# A minibinder against an Exiguobacterium BsuPI domain protein

The starting design is a 94-residue minibinder set against a short helix and neighbouring loop of its target, the intracellular proteinase inhibitor BsuPI domain-containing protein from Exiguobacterium. The target sequence may represent a single domain.

Target: MKWSRTRLLLLGLALMLVGCSQETKKADLATKVSNQPIEIAVSGQAVGLNTIEAIVRLHNPNDQNVKIAYPSSQRFELMVRDGRNHVIYTFSKEHLFTQAIEEEQFKPYEEKEYEVTIELSDTSDVKEIDGMTVQQFEGARDSTSKVTSVISKGKL

Starting design: GRRRYFRIVVEEDVNYTDGDEVREMVERVLRRRGLGDELDVIAYFEGPGRLVIYVRTRRVFEEVLKAMKKISRYEVVEDEEVDEEEIRRRARRQ

Predicted structure:
């Protein structure tokens, strides 16, 4: 009996908190005019002896559009580190990008996916892949999201 | 002397302003791919927004195209006989 009354009070409070929280979150979001930064996820799989297949996902965690002004055609950075923790690949140092400001929108909760094939002389000692968002242009929250993932070994 | 090259001309602004920087970027790609013996790359700008790259082999040519996936305005000539001394001179003068 005391358990049931306590659980009912907690459930009632939780429902009221969820309702208030939803209303408060919507009001707070509109009042603050601030958004969480774009999130990044990365995965890498070593395939054969010479290749890492990487997937980069950029995600808008907000319930509203986010507009990003990129300073170039670069959308992310990747680095691969070996078992000695040395950086052996840096995406931006091995590509040409357009040198023009490009605006891009993310719809609420939108995810954009990019596939990157990284060809190395040898992948036997790869360890981790780092992903970073590039610097956002003025008018959005100026922060970089970063992630590190262990590179999975495929069949050799 | 005259030698056969693959020619790439990029016709937009890029994240480099010096042909030596472009050559060094290509060389990094080639070393990572284990193609360090094929580093005969010539690169120079013919003015704003026009980058010229010459390479010797199809393998190197294909690696450069991969490094250009974010570039939309370019043209290529896959087998051009050129005066090598002239194109090296252009690369030195930029």
């Amino acid at each position: 009996m005391k358990w049931s009354r306590t659980r009912l009070l907690l459930l009632g409070l939780a429902l009221m908190l969820v309702g208030c929280s939803q209303e408060t979150k919507k009001a707070d979001l509109a009042t603050k005019v601030s958004n969480q930064p774009i999130e990044i996820a990365v995965s890498g799989q070593a395939v054969g002896l010479n290749t890492i297949e990487a997937i980069v996902r950029l995600h808008n965690p907000n319930d509203q559009n986010v507009k990003i002004a990129y300073p170039s055609s670069q959308r992310f950075e990747l680095m691969v580190r070996d078992g000695r923790n040395h950086v052996i690949y840096t995406f931006s140092k091995e590509h040409l990008f357009t040198q023009a400001i490009e605006e891009e929108q993310f719809k609420p909760y939108e995810e954009k996916e990019y596939e990157v094939t990284i060809e190395l002389s040898d992948t036997s000692d790869v360890k981790e892949i780092d992903g970073m968002t590039v610097q956002q242009f003025e008018g959005a929250r100026d922060s970089t999201s970063k992630v590190t993932s262990v590179i999975s070994k495929g069949k050799l | 002397g005259r030698r056969r090259y693959f020619r790439i001309v990029v016709e937009e602004d890029v994240n480099y302003t010096d042909g030596d920087e472009v050559r060094e970027m290509v060389e990094r790609v080639l070393r990572r791919r284990g193609l360090g013996d094929e580093l005969d790359v010539i690169a120079y700008f013919e003015g704003p927004g026009r980058l010229v790259i010459y390479v010797r082999t199809r393998r190197v040519f294909e690696e450069v195209l991969k490094a250009m996936k974010k570039i939309s305005r370019y043209e290529v000539v896959e087998d051009e006989e050129v005066d090598e001394e002239e194109i090296r001179r252009r690369a030195r003068r930029q």

The binder's V14, Y16, M25, L51, M68 and I71 gather around target L96. Binder D13, N15 and A67 form backbone hydrogen bonds with target Q99, F97 and L96, respectively. From the binder's first helix, R32 and R33 make salt bridges to target E94 and E119.

Every structure and outcome here is computed, with none measured in an assay. Each step changes the template, meaning the best design so far, and is compared with it.

## Step 1: R28K

As far as binding the target goes, R28K is predicted to be detrimental. Binder R28, in the first helix, lies against target K93 and hydrogen-bonds to its backbone, whereas lysine only grazes target K93 and E94. Binder M25 also loses target H95, and binder R32 shifts a hydrogen bond from target E119 to I88. The charge is conserved, so arginine's reach may be what helps in this setting. The template stays.

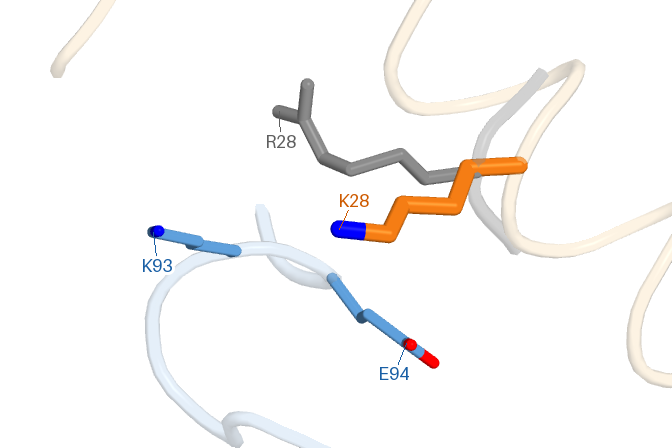
R28K beside target K93 and E94, with the old side chain gray, the new one orange and target residues blue. These views use one predicted model apiece and draw its polar contacts as dashes; some don't hold up in repeat predictions, and the text doesn't count them.

## Step 2: V10F

Summed up briefly, the prediction for V10F is much worse. Valine in the binder's first strand hardly reaches target L96. Phenylalanine does reach it, but binder A67 loses its backbone bond to that leucine, and binder R32 again trades target E119 for I88. The ring probably crowds the site, and the change is dropped.

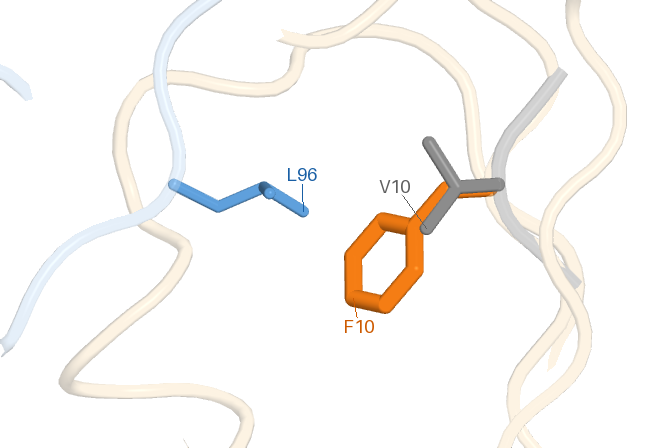
V10F near target L96, with the old binder laid onto the new pose.

## Step 3: M25F+R33K

Relative to the template, M25F+R33K is predicted to be detrimental to binding. Both positions lie in the binder's first helix. F25 covers target E94, H95 and L96 as methionine does, and K33 keeps the salt bridge to target E119. The contacts neither explain the loss nor separate the two changes, and neither is kept.

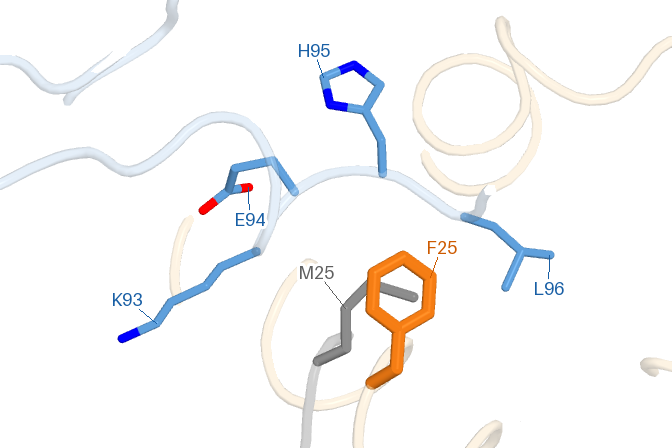
M25F against target K93, E94, H95 and L96.

## Step 4: D13T+K70R

Note on D13T+K70R: predicted binding falls sharply. In the template's loops, D13 pairs its backbone with target Q99 and K70 rests against target S73. The variant cannot be placed reliably on the target, so its contacts cannot show which change is responsible. The template stands.

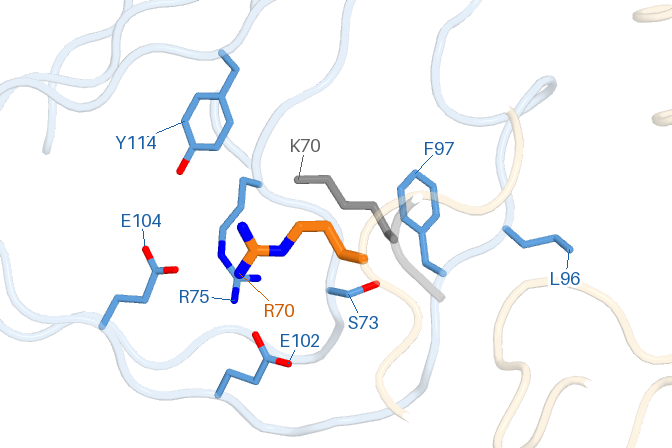
K70R with target residues including S73, R75, L96 and F97.

## Step 5: N15S+Y16I

For binding the target, N15S+Y16I is expected to be detrimental. Binder N15, in a loop, lies against target F97 and bonds to its backbone through both main chain and side chain. Serine retains only the main-chain link. Binder I16 still touches target L96 as tyrosine does, and binder K70 gains a hydrogen bond to target S73. Serine's short reach is a plausible cause, though Y16I may contribute. Both are discarded.

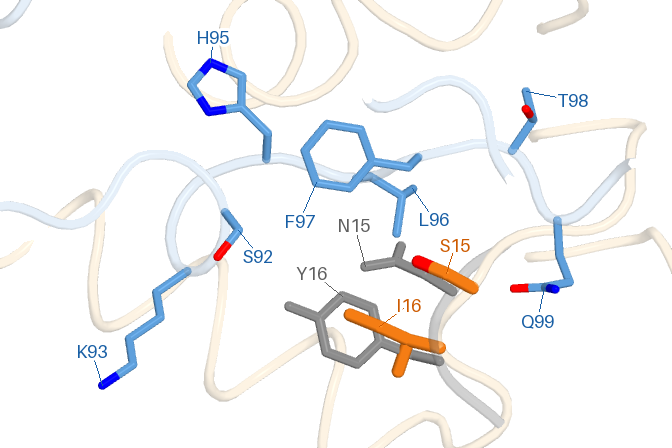
N15S+Y16I along the target segment from H95 to Q99.

## Step 6: D13V+I71N

In brief, D13V+I71N is predicted to be far worse. Binder V13 loses the backbone bond to target Q99, and polar N71 gives up isoleucine's close contact with target L96. The binder's loop slips by one residue, so that E12 and V14 now pair with target Q99 and F97. Binder M25 and R28 also lose contacts. Either the slip or the loss of nonpolar cover could be costly, and the template is retained.

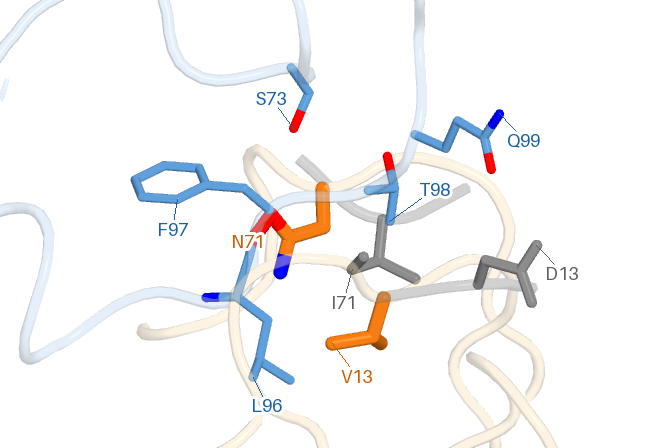
D13V+I71N near target S73, L96, F97, T98 and Q99.

## Step 7: L51Y

Against the template, L51Y is predicted to be strongly detrimental. Leucine in the binder's third strand meets target L96, but with tyrosine no dependable pose emerges. A large ring bearing a hydroxyl probably fits this nonpolar site poorly. Leucine stays.

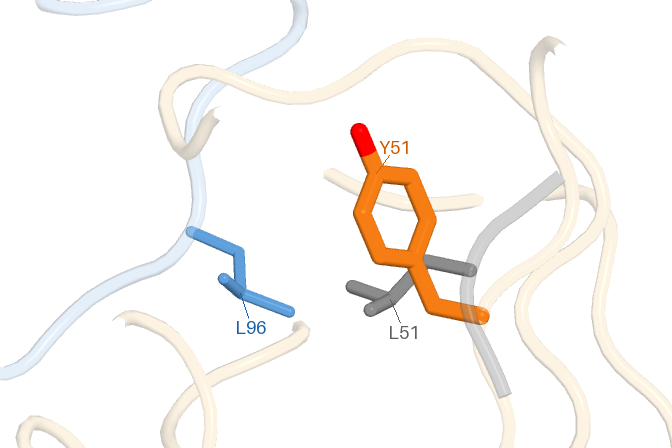
L51Y beside target L96.

## Step 8: V29P

Note on V29P: predicted binding goes up. Proline touches target E94 just as valine does, while binder R32 loses its packing with target Y89 and E94 and its backbone bond to target S121. These contacts do not explain the gain. Proline usually disturbs a helix, and here it may reshape the binder's first helix favorably. V29P enters the template.

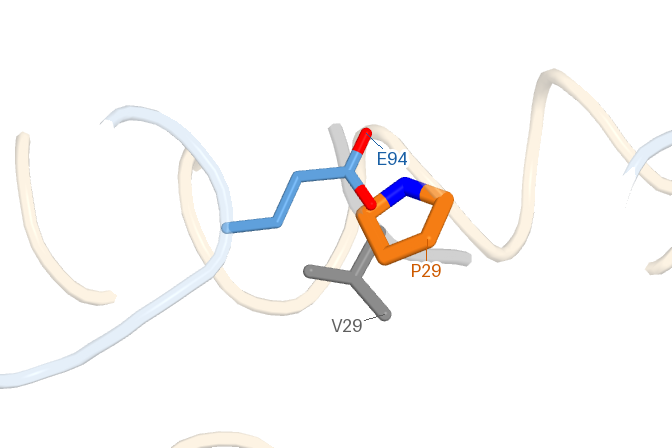
V29P beside target E94.

## Step 9: K70Y+I71V

As far as binding goes, K70Y+I71V is predicted to be beneficial. In the current template, the binder's loop residue K70 touches target S73 and F97. Tyrosine lies against target F91, H95 and F97 and makes a backbone hydrogen bond to target S73, while V71 keeps isoleucine's contacts with target L96 and F97. Binder E12 also gains a hydrogen bond to target T98, and binder K69 gains one to the backbone of target E115.

A ring settling among other rings is an attractive explanation, but neither change is tested alone. Both join V29P in the template.

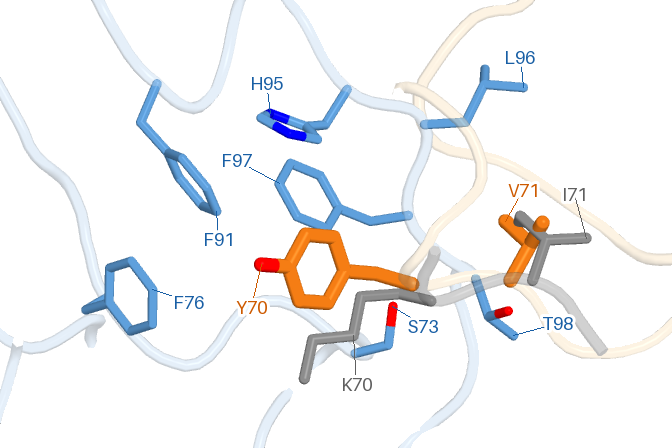
K70Y+I71V among target S73, F91, H95, L96 and F97.

## Step 10: D13E+A67R

In a word, the prediction for D13E+A67R is neutral. Binder E13 preserves the backbone bond to target Q99. R67, in the binder's second helix, keeps its backbone bond to target L96 and adds a salt bridge to target E94. The extra charge pair brings no evident net gain, and the template is unchanged.

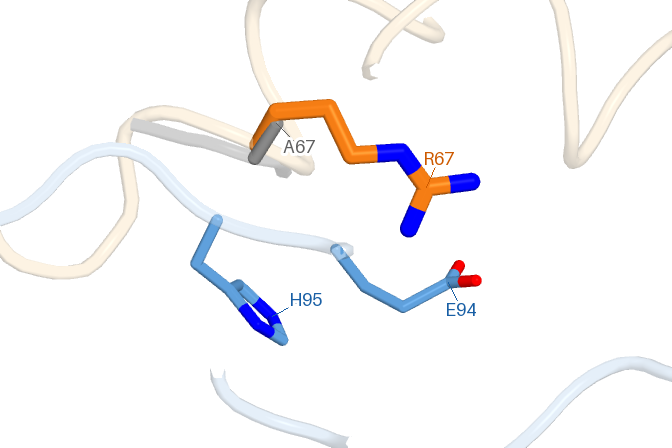
A67R near target E94 and H95.

## Step 11: L51T

Compared with the template, L51T is expected to be very detrimental to binding. Leucine's contact with target L96 gives way to a complex with no trustworthy arrangement. Smaller threonine and larger tyrosine both fare badly, suggesting that this position needs leucine's size and nonpolar character, for the interface or for the binder's own core. The change is dropped.

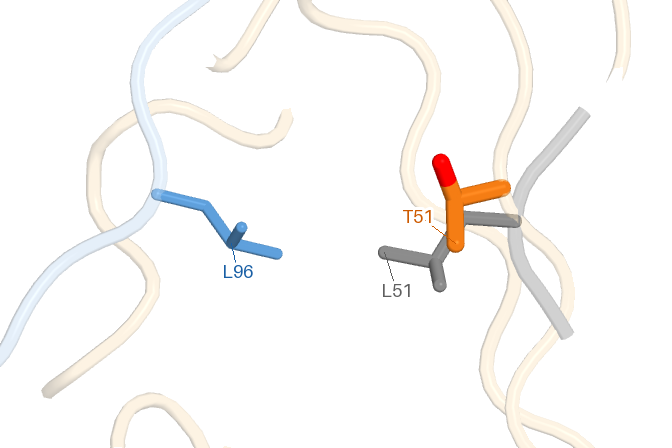
L51T near target L96, with the variant laid onto the earlier design's pose.

## Step 12: A67R

Note on A67R alone: predicted binding stays put. Arginine again adds a salt bridge to target E94 and keeps alanine's backbone bond to target L96. That glutamate already pairs with binder R32, so another partner may add little. The template keeps alanine.

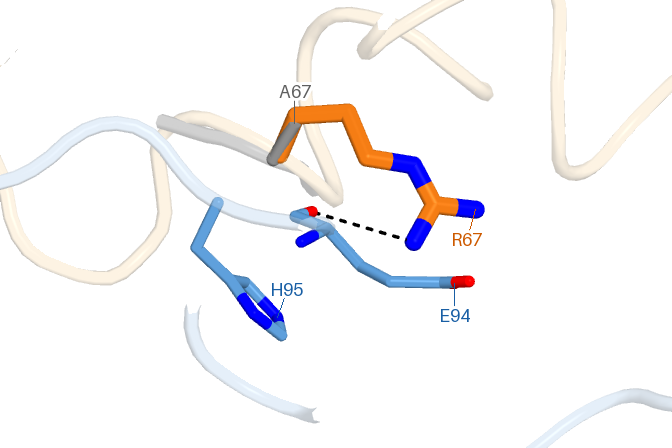
A67R with target E94 and H95.

## Step 13: D13E

For binding the target, D13E alone is predicted to be neutral. The bond to target Q99 uses the backbone, which a slightly longer acidic side chain leaves intact. The β-branched threonine and valine tried here may suit the loop less well, but each comes with a second change. Aspartate remains.

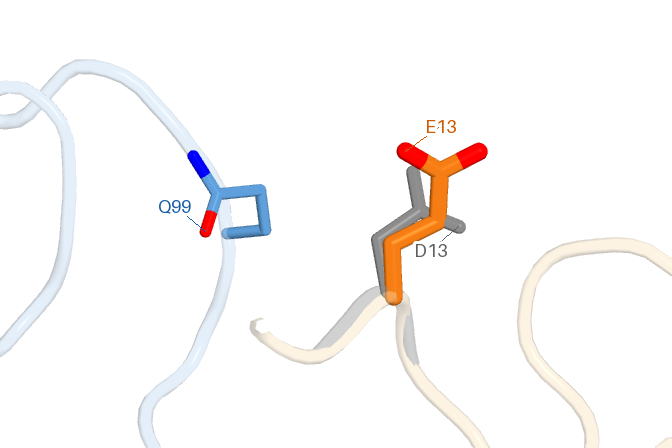
D13E beside target Q99, with the old binder laid onto the new pose.

## Step 14: V26I+M68A

The one-word prediction for V26I+M68A is neutral. Position 26, in the binder's first helix, has no persistent target contact with either side chain. M68, in the second helix, now only skims target L96, as does alanine. Both seem peripheral to recognition, and neither change is adopted.

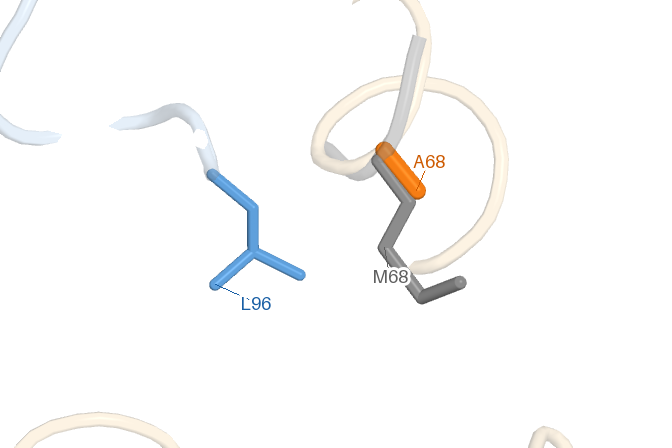
M68A near target L96.

## Step 15: R93A

Relative to the template, R93A is predicted to be neutral for binding. This position in the binder's third helix makes no lasting contact with the target before or after, which probably explains the indifference. The template stays.

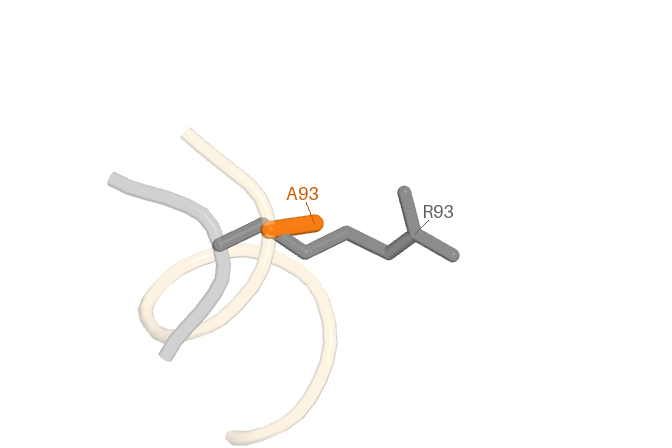
R93A, with no target residue close enough to be drawn.

## Step 16: R3V+A67R

Note on R3V+A67R: predicted binding drops steeply. The pose becomes uncertain, including the backbone bond from binder position 67 to target L96. Since A67R alone is neutral, suspicion falls on R3V, by itself or in combination. R3 lies in the binder's first strand without regular target contact, so the effect may be indirect, perhaps through the fold. Neither change is kept.

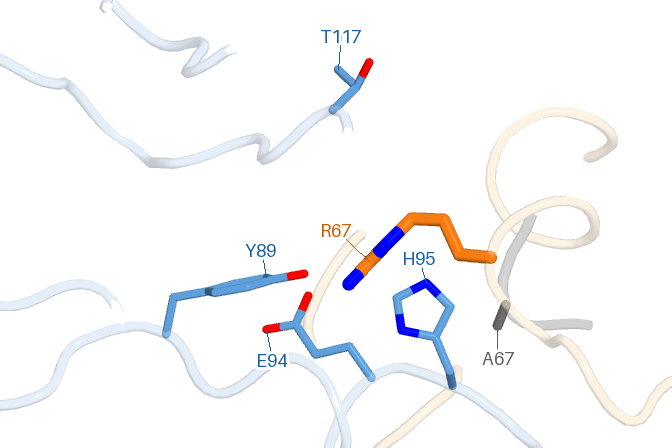
A67R near target Y89, E94, H95 and T117, with the variant laid onto the earlier design's pose.

## Step 17: N15R+R28Q

As far as binding goes, N15R+R28Q is predicted to be neutral. Binder R15 keeps the main-chain bond and packing with target F97, trading asparagine's side-chain bond and contact with target L96 for hydrogen bonds to target S72 and Q74. Binder Q28 loses arginine's bond to target K93, and binder E12 lets go of target T98. Gains may offset losses, but the binder's original N15 and R28 side chains are apparently not indispensable. The template is retained.

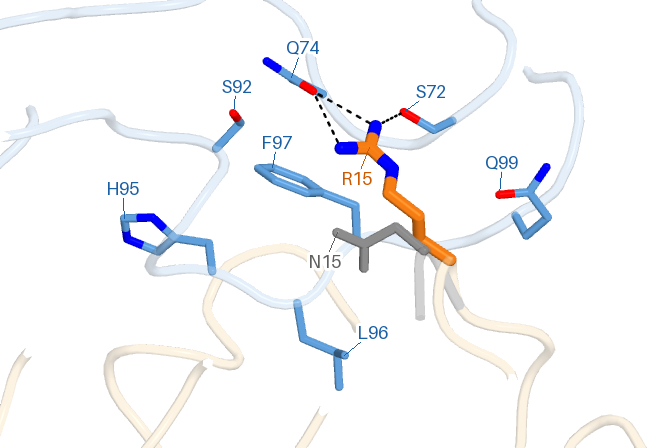
N15R among target S72, Q74, L96 and F97.

## The resulting design

The best design carries V29P+K70Y+I71V. It is predicted to bind far better than the starting design, and its interface is modelled with confidence.

Final design: GRRRYFRIVVEEDVNYTDGDEVREMVERPLRRRGLGDELDVIAYFEGPGRLVIYVRTRRVFEEVLKAMKYVSRYEVVEDEEVDEEEIRRRARRQ

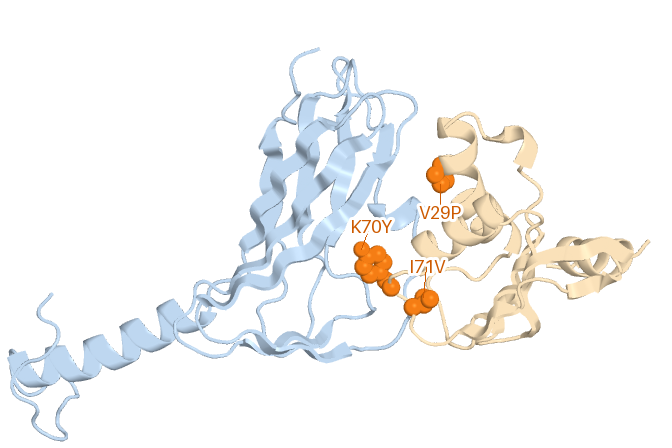
The whole final complex, with the target pale blue, the binder pale orange and side chains that differ from the start as orange spheres.

## What the target wants

The predictions favor a snug nonpolar surround for target L96, built from binder V14, Y16, M25, L51 and V71. Leucine at binder position 51 and a small residue at 10 are preferred. Tyrosine at binder position 70, together with V71, suits the target's F91, H95 and F97.

They also favor preserving the backbone bonds from binder positions 13, 15 and 67 to target Q99, F97 and L96. Either acidic residue serves at 13, and alanine suffices at 67. In the binder's first helix, proline is preferred to valine at 29, and R32 supplies a positive partner for target E94. Adding a second at 67 brings no predicted gain.

The changes to avoid on this evidence are tyrosine or threonine at binder position 51, phenylalanine at 10 and lysine at 28. R3V deserves caution despite having no steady target contact to lose. D13T+K70R, D13V+I71N, N15S+Y16I and M25F+R33K are disfavored as pairs, with the share of each change unresolved.